A tyrosine on a helix was the landmark of this site, flanked by a serine and a leucine that led into a short loop. The target was a Peptidase M15C domain-containing protein, possibly a single domain of it, and the binder was a nanobody. All structures and binding effects here were inferred by computation, not observed.

Target sequence: MRLSRKQMIFSANIADLIHFANSVGVGLTFGEAYRTMYQQKQYLATGKSRTLNSNHLKRLAVDFNFFIKGKLTYNKKVLQSIGDYWESLHPKNKWGGNWRFRDTPHFEMKE

Starting nanobody: QVQLQESGGGLVQPGGSLRLSCAASGTSLNRYTTGWYRQAPGKERELVASIRSDGRTAYAESVEGRFTISRDNVKNTLYLQMNSLKPEDTAMYYCRDIFTGSWGQGTQVTVSS

Backbone model:
């Protein structure tokens, strides 16, 4: 499958996720989407990332900031239903909130 | 209250077919994305197939071309047609209501000679 087709599937799933979050009373704003290799190397060097192989490089990841009643939250338990919904949309969808090194803002589609 | 009842599992030989059903009450299976999950012994539960409210489907790479998810909105029932079954498909199969997070009790599929 071509990368652009994966990116189109990813975009459609992001739209569905945004709609779902709003429907359950969870507000969101965009964080980082595309990341250059230069930025990724800086993230690795400063400990913000553990790899040079990020799906942000491929436009297959996006970060969100989540708000409940106007208050920002990173809490995994509170956001679990959003993460579960994301992972239900496609078998390659992964939510960073389920990772050992937890990253609850992060939503991606694996290559 | 949401109730999900899986059925249709069993013992089959490699290459065989099964059709799983998930009858739902207390929720509408066409409101949000729903799907079939499986869990093999010693492994994590994984999404096998999903169907969106608009009818678009997605499949795990390991089952694509062999499994077909479908939904009957009148009967409020989700199906998984499983063809060309392999020993690696042996698992407990579950449906889930993603809106409430409720699971069914599961139905066992065993593929062995």
């Amino acid at each position: 499958m071509r990368l652009s087709r994966k990116q189109m599937i990813f975009s459609a799933n992001i739209a569905d996720l945004i709609h779902f979050a709003n429907s359950v009373g969870v507000g969101l704003t965009f964080g980082e989407a595309y990341r250059t290799m230069y930025q990724q190397k800086q993230y690795l060097a400063t400990g913000k990332s553990r790899t040079l192989n990020s799906n942000h490089l491929k436009r297959l990841a996006v970060d969100f900031n989540f708000f409940i009643k106007g208050k920002l939250t990173y809490n995994k338990k509170v956001l679990q239903s959003i993460g579960d919904y994301w992972e239900s949309l496609h078998p390659k969808n992964k939510w960073g909130g389920n990772w050992r090194f937890r990253d609850t803002p992060h939503f991606e589609m694996k290559e | 209250q949401v109730q999900l009842q899986e059925s249709g599992g069993g013992l089959v030989q490699p290459g065989g077919s099964l059709r799983l059903s998930c009858a739902a009450s207390g929720t509408s299976l066409n409101r949000y994305t729903t799907g079939w999950y499986r869990q093999a012994p010693g492994k994590e539960r994984e999404l096998v197939a999903s169907i969106r409210s608009d009818g678009r489907t997605a499949y795990a790479e390991s089952v694509e071309g062999r499994f077909t998810i479908s939904r009957d909105n009148v009967k409020n029932t989700l199906y998984l047609q499983m063809n060309s079954l392999k020993p690696e498909d042996t698992a407990m199969y579950y449906c889930r209501d993603i809106f409430t997070g409720s699971w069914g009790q599961g139905t066992q599929v065993t593929v062995s000679s």

Numbering ran sequentially along each chain, with no antibody scheme. That tyrosine was the target's Tyr85, and the nanobody's Tyr32, Thr33 and Ile98 all rested against it. Nearby, the nanobody's Arg96 paired with the target's Asp84, while framework residues Leu47 and Ala60 met the target's loop at Pro91. Each mutant was built from and compared with the reference, the best design up to that point, beginning with this one.

The first mutant had glutamate in place of Ala58, a CDR2 residue that lay against the target's His90. In a word, predicted binding was worse, and by a wide margin. No reliable bound arrangement emerged, and the edit was dropped. A long, charged side chain may not have fitted where a methyl group met the loop.

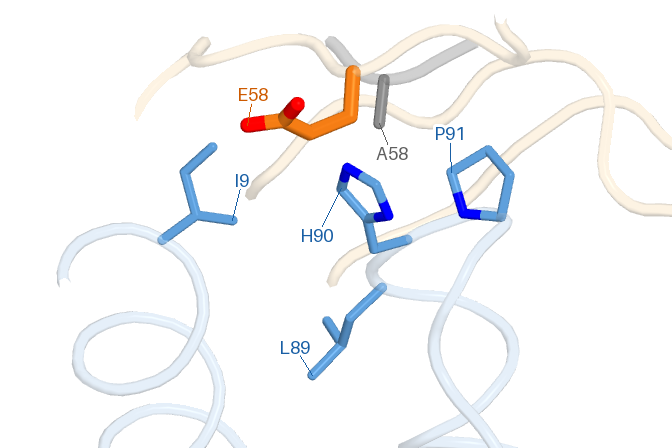
Glutamate in place of Ala58 near the target's Leu89, His90 and Pro91, with the old side chain gray, the new one orange and target residues blue. The close-ups each come from a single predicted structure, whose polar contacts are dashed; the discussion ignores those that don't recur across predictions.

Next came valine in place of Thr33, which reached from CDR1 to the target's Tyr85, Ser88 and Leu89. Predicted affinity was logged as improved, and this mutant became the reference. Val33 kept Tyr85 and Ser88, while the nanobody's Arg52 took up the contact with Leu89. The nanobody's Arg56 gained a salt bridge to the target's Asp16, and its Tyr32 slipped off Tyr85. Valine has threonine's shape with a methyl for the hydroxyl, which probably suited this largely nonpolar patch.

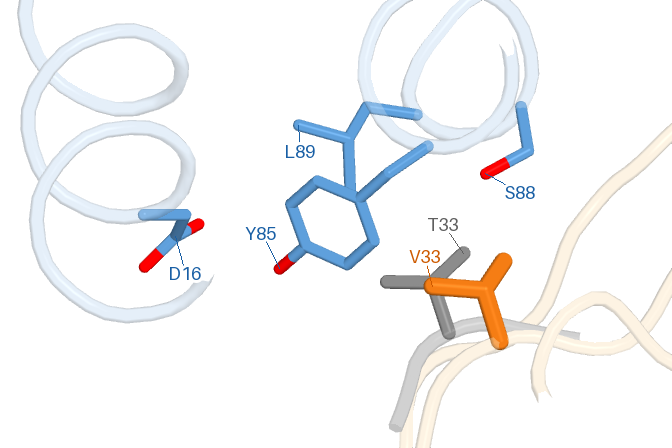
Valine in place of Thr33, with the target's Asp16, Tyr85, Ser88 and Leu89.

One mutant combined isoleucine in place of Val33, then touching the target's Tyr85 and Ser88, with lysine in place of Arg56, the CDR2 partner of the target's Asp16. Grafting the pair onto the reference loosened its modelled grip, so neither was kept. Ile33 also reached Leu89, but Lys56 found no lasting partner, and the nanobody's Arg52 lost its hydrogen bond to the target's Asn13. Either the added bulk or the missing salt bridge could have been responsible.

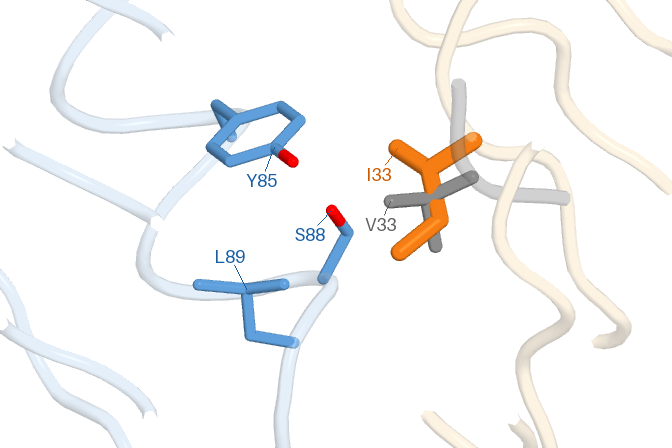
Isoleucine in place of Val33, with the target's Tyr85, Ser88 and Leu89.

Isoleucine then went in place of Ser50, a CDR2 residue that hydrogen-bonded to the backbone of the target's Ser88. This binder was a far weaker predicted hit than the reference, which stayed. The complex could not be modelled with confidence. Isoleucine has no hydroxyl to offer the backbone, and its bulk probably crowded the end of the helix.

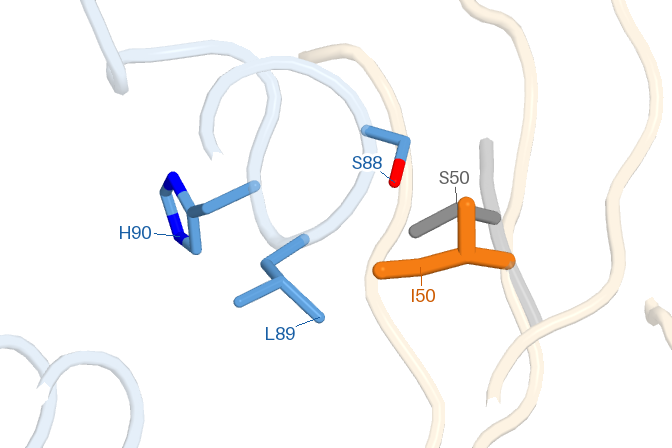
Isoleucine in place of Ser50, with the target's Ser88, Leu89 and His90.

In CDR3, histidine was tried in place of Ile98, which lay across the target's Asp84, Tyr85 and Ser88. The predicted verdict was much worse, and Ile98 remained. The mutant had no dependable binding position. A flat, polar ring was probably a poor substitute for an aliphatic side chain against Tyr85.

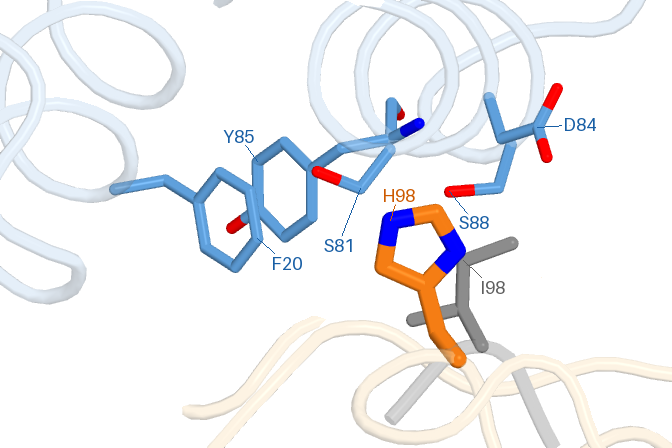
Histidine in place of Ile98, with the target's Phe20, Asp84, Tyr85 and Ser88.

Another mutant had tyrosine in place of Ala58, the neighbour of the target's His90. Computed affinity worsened sharply, and the alanine stayed. No convincing complex formed. Since both an acid and an aromatic ring had fared badly here, lack of room was the simplest inference.

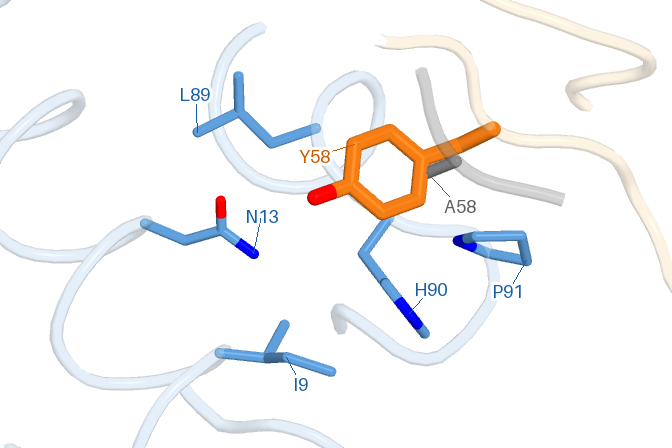
Tyrosine in place of Ala58, with the target's Leu89, His90 and Pro91.

Histidine in place of Arg52 was paired with glutamate in place of Ile98. From CDR2, Arg52 had hydrogen-bonded to the target's Asn13, formed a salt bridge with Asp16 and leaned on Leu89; Ile98 had covered the target's Asp84, Tyr85 and Ser88. Together the edits greatly loosened the predicted grip and were discarded. The binder's placement became uncertain. Glu98 may have been repelled by Asp84, though its effect could not be separated from that of His52.

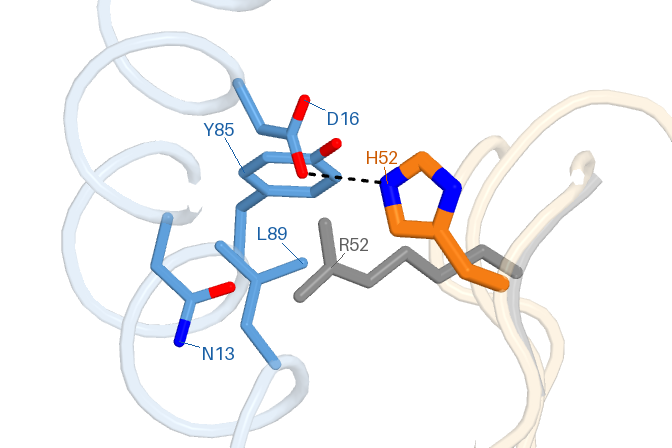
Histidine in place of Arg52, with the target's Asn13, Asp16, Tyr85 and Leu89.

Aspartate was put in place of Ser50, whose hydroxyl bonded to the backbone of the target's Ser88. The result was a much weaker hit in the prediction, and the reference stood. No trustworthy pose appeared. Aspartate is larger than serine and normally cannot donate a hydrogen bond, a likely drawback beside the carbonyl oxygens that end a helix.

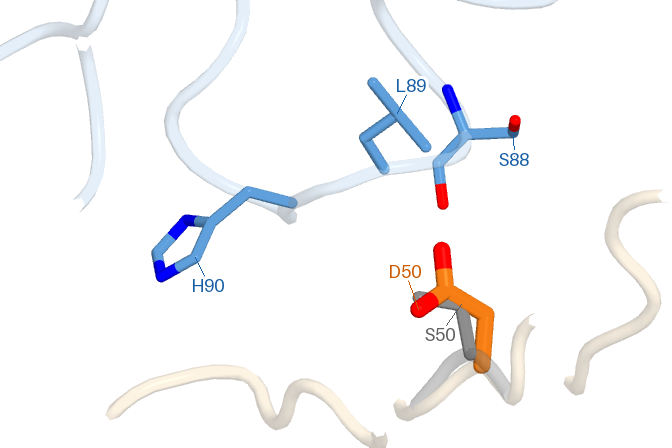
Aspartate in place of Ser50, overlaid on the earlier design's pose, with the target's Ser88, Leu89 and His90.

Asparagine in place of Ser50 altered the same backbone contact with the target's Ser88. Summed up, expected binding was far worse, and serine was retained. This complex was also unresolved. Asparagine is neutral and can donate hydrogen bonds, so size became the likeliest problem common to the replacements.

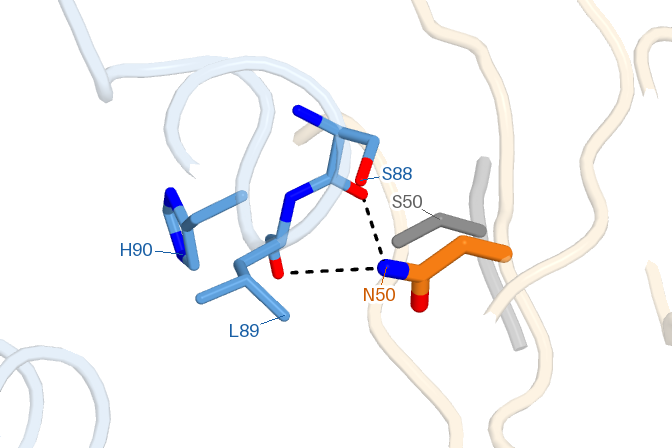
Asparagine in place of Ser50, with the target's Ser88, Leu89 and His90.

The next edit was alanine in place of Arg52, which engaged the target's Asn13, Asp16 and Leu89. Modelled affinity improved, making this mutant the reference. Ala52 only grazed Asp16, but other nanobody residues adjusted: Tyr32 regained the target's Tyr85, Val33 reached Leu89, and Ser50 moved its hydrogen bond from the backbone of Ser88 to that of Leu89. With Arg56 already serving Asp16, the long Arg52 may have obstructed packing more than its own bonds helped.

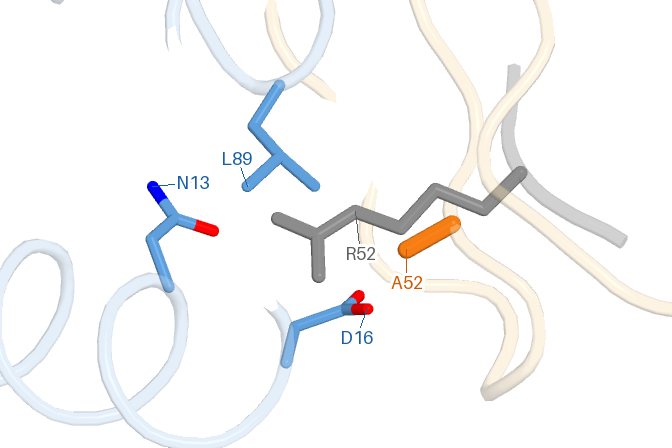
Alanine in place of Arg52, with the target's Asn13, Asp16 and Leu89.

In CDR1, arginine went in place of Tyr32, which rested on the target's Phe20 and Tyr85 and hydrogen-bonded to Ser23. The graft left the predicted grip about the same and was not adopted. Arg32 made no stable contact, and the nanobody's Arg56 lost the target's Asp16. However, the nanobody's Ser53 bonded to Asp16 through both backbone and side chain, and its Phe99 settled on the target's Phe20. These gains plausibly offset the losses.

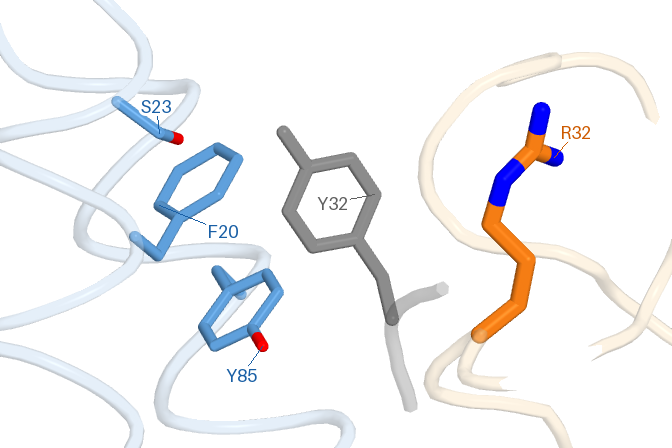
Arginine in place of Tyr32, with the target's Phe20, Ser23 and Tyr85.

A CDR2 mutant carried glutamine in place of Ser50, now bonded to the backbone of the target's Leu89, and alanine in place of Tyr59, which brushed the target's Pro91. It was predicted to be a far weaker hit, and both edits were set aside. No credible docked arrangement emerged. Crowding by Gln50 would fit the earlier pattern, but losing Tyr59 could also have mattered.

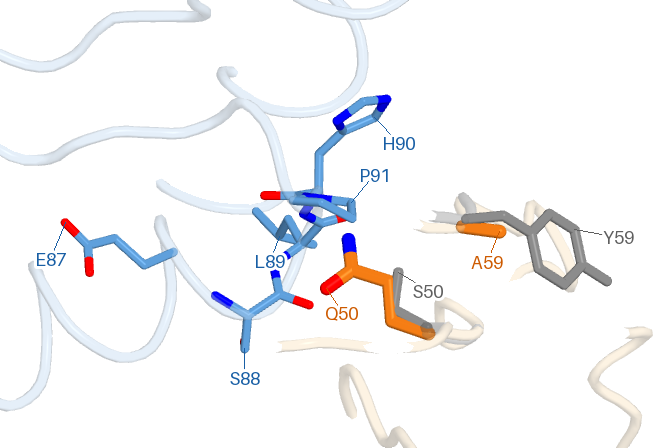
Glutamine in place of Ser50 and alanine in place of Tyr59, overlaid on the earlier design's pose, with the target's Ser88, Leu89, His90 and Pro91.

Valine was tried in place of Ile98, which spanned the target's Asp84, Tyr85 and Ser88. In a word, the computed effect was neutral, and the reference kept isoleucine. Val98 held on to Tyr85 alone, while the nanobody's framework Tyr37 gained a hydrogen bond to Ser88. Aliphatic contact with Tyr85 seemed to be the important part of this position's job.

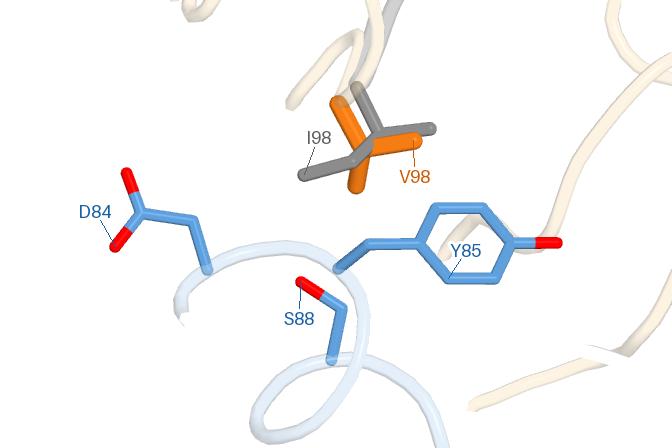
Valine in place of Ile98, with the target's Asp84, Tyr85 and Ser88.

Alanine in place of Ser53 came together with leucine in place of Phe99. In CDR2, Ser53 had no persistent target contact; in CDR3, Phe99 only skimmed the target's Phe20 and Val24. Predicted affinity was logged as improved, and both edits entered the reference. Ala53 still had no steady partner, Leu99 nestled against Phe20, and the nanobody's Tyr37 hydrogen-bonded to the target's Ser88. Leucine may have fitted Phe20 better than a rigid ring did, but neither edit was tested alone.

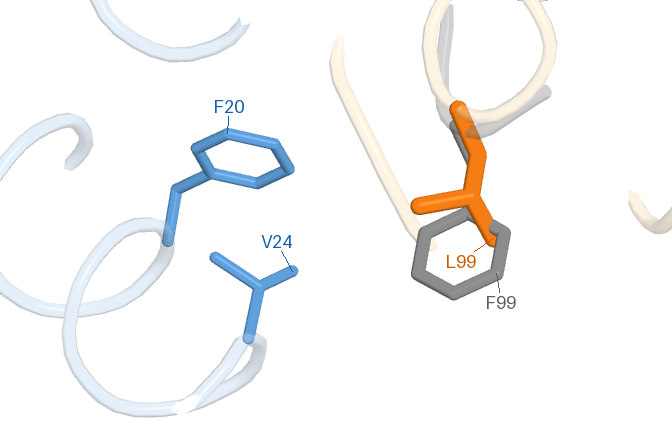
Leucine in place of Phe99, with the target's Phe20 and Val24.

Glycine followed in place of Val33, which sat on the target's Tyr85, Ser88 and Leu89. This loosened the modelled grip, so valine stayed. Gly33 lost those contacts. Elsewhere in the nanobody, Tyr37 released Ser88, Ile98 shifted from the target's Asp84 to Ser88, and the Tyr32 backbone bonded to Tyr85. Removing the side chain probably left a hollow that these adjustments could not make up for.

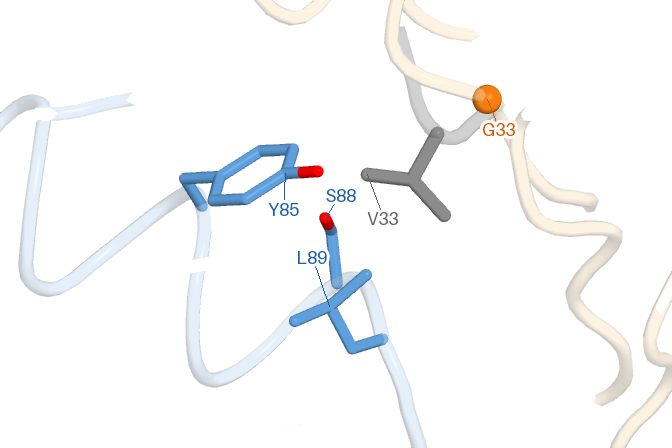
Glycine in place of Val33, with the target's Tyr85, Ser88 and Leu89.

Isoleucine in place of Val33 was then tried alone, at the same patch of the target's Tyr85, Ser88 and Leu89. This binder was a much weaker predicted hit and was not kept. Ile33 touched the same residues, and the nanobody's Ser50 gained a bond to the Ser88 backbone. However, its Tyr37 lost Ser88 and its Arg56 came off the target's Ala12. The extra carbon may have wedged the surfaces apart, although the contacts hardly explained so large a drop.

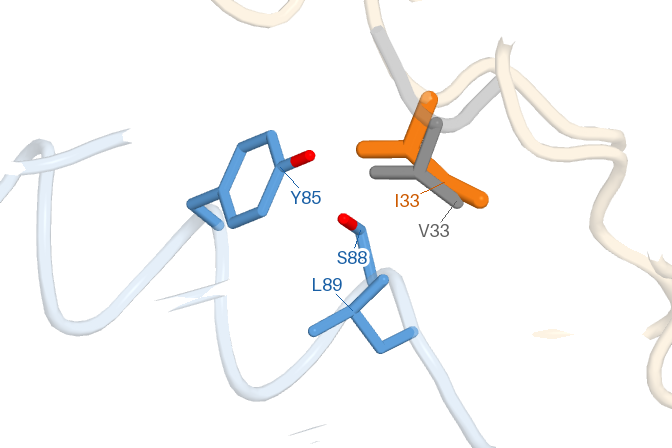
Isoleucine in place of Val33, with the target's Tyr85, Ser88 and Leu89.

Leucine was put in place of Arg56, which by now lay against the target's Ala12, hydrogen-bonded to Asn13 and formed a salt bridge with Asp16. The prediction, in brief, was far worse, and arginine stayed. The mutant could not be placed reliably on the target. Leucine could supply neither polar bond, and with Arg52 gone, Asp16 probably had no charged partner left.

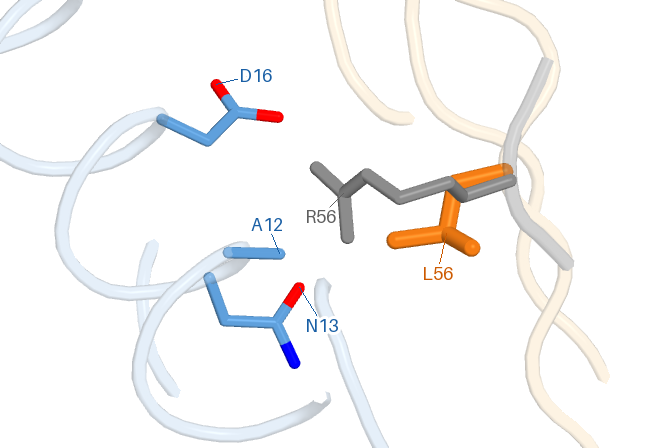
Leucine in place of Arg56, overlaid on the earlier design's pose, with the target's Ala12, Asn13 and Asp16.

The best design overall carried valine in place of Thr33, alanine in place of both Arg52 and Ser53, and leucine in place of Phe99. It was predicted to bind far better than the starting nanobody, with moderate confidence in the modelled interface.

Final nanobody: QVQLQESGGGLVQPGGSLRLSCAASGTSLNRYVTGWYRQAPGKERELVASIAADGRTAYAESVEGRFTISRDNVKNTLYLQMNSLKPEDTAMYYCRDILTGSWGQGTQVTVSS

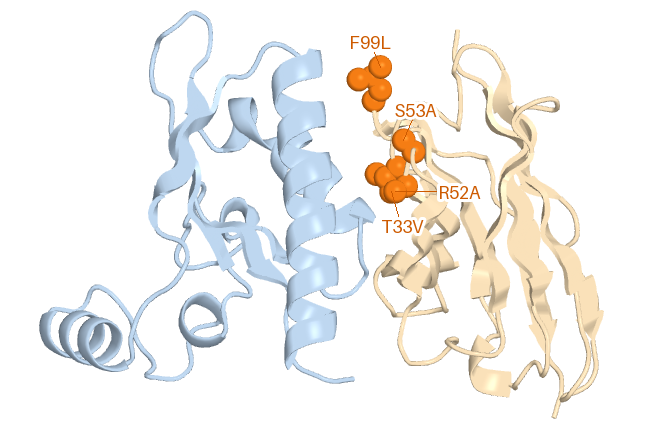
The final complex, with the target pale blue, the binder pale orange and side chains that differ from the start as orange spheres.

The predictions favored compact aliphatic side chains over the target's Tyr85, Ser88 and Leu89. Valine suited binder position 33, where glycine seemed too small and isoleucine too large. Isoleucine or valine suited position 98, where histidine did not. At the end of that helix and along the loop, they favored keeping the binder's Ser50 for its backbone hydrogen bond and Ala58 against the target's His90, and avoiding larger residues at either position.

Near the target's Asn13 and Asp16, they favored arginine at binder position 56, with a small alanine at 52. Leucine at 99 covered the target's Phe20, though its benefit was seen only alongside Ala53, and the binder's Tyr32 could be exchanged for arginine at little predicted cost. The final model also paired the binder's Arg96 with the target's Asp84, Glu61 with Lys92 and Tyr37 with Ser88, and set the binder's Leu47 and Ala60 against Pro91, but those binder positions were never varied.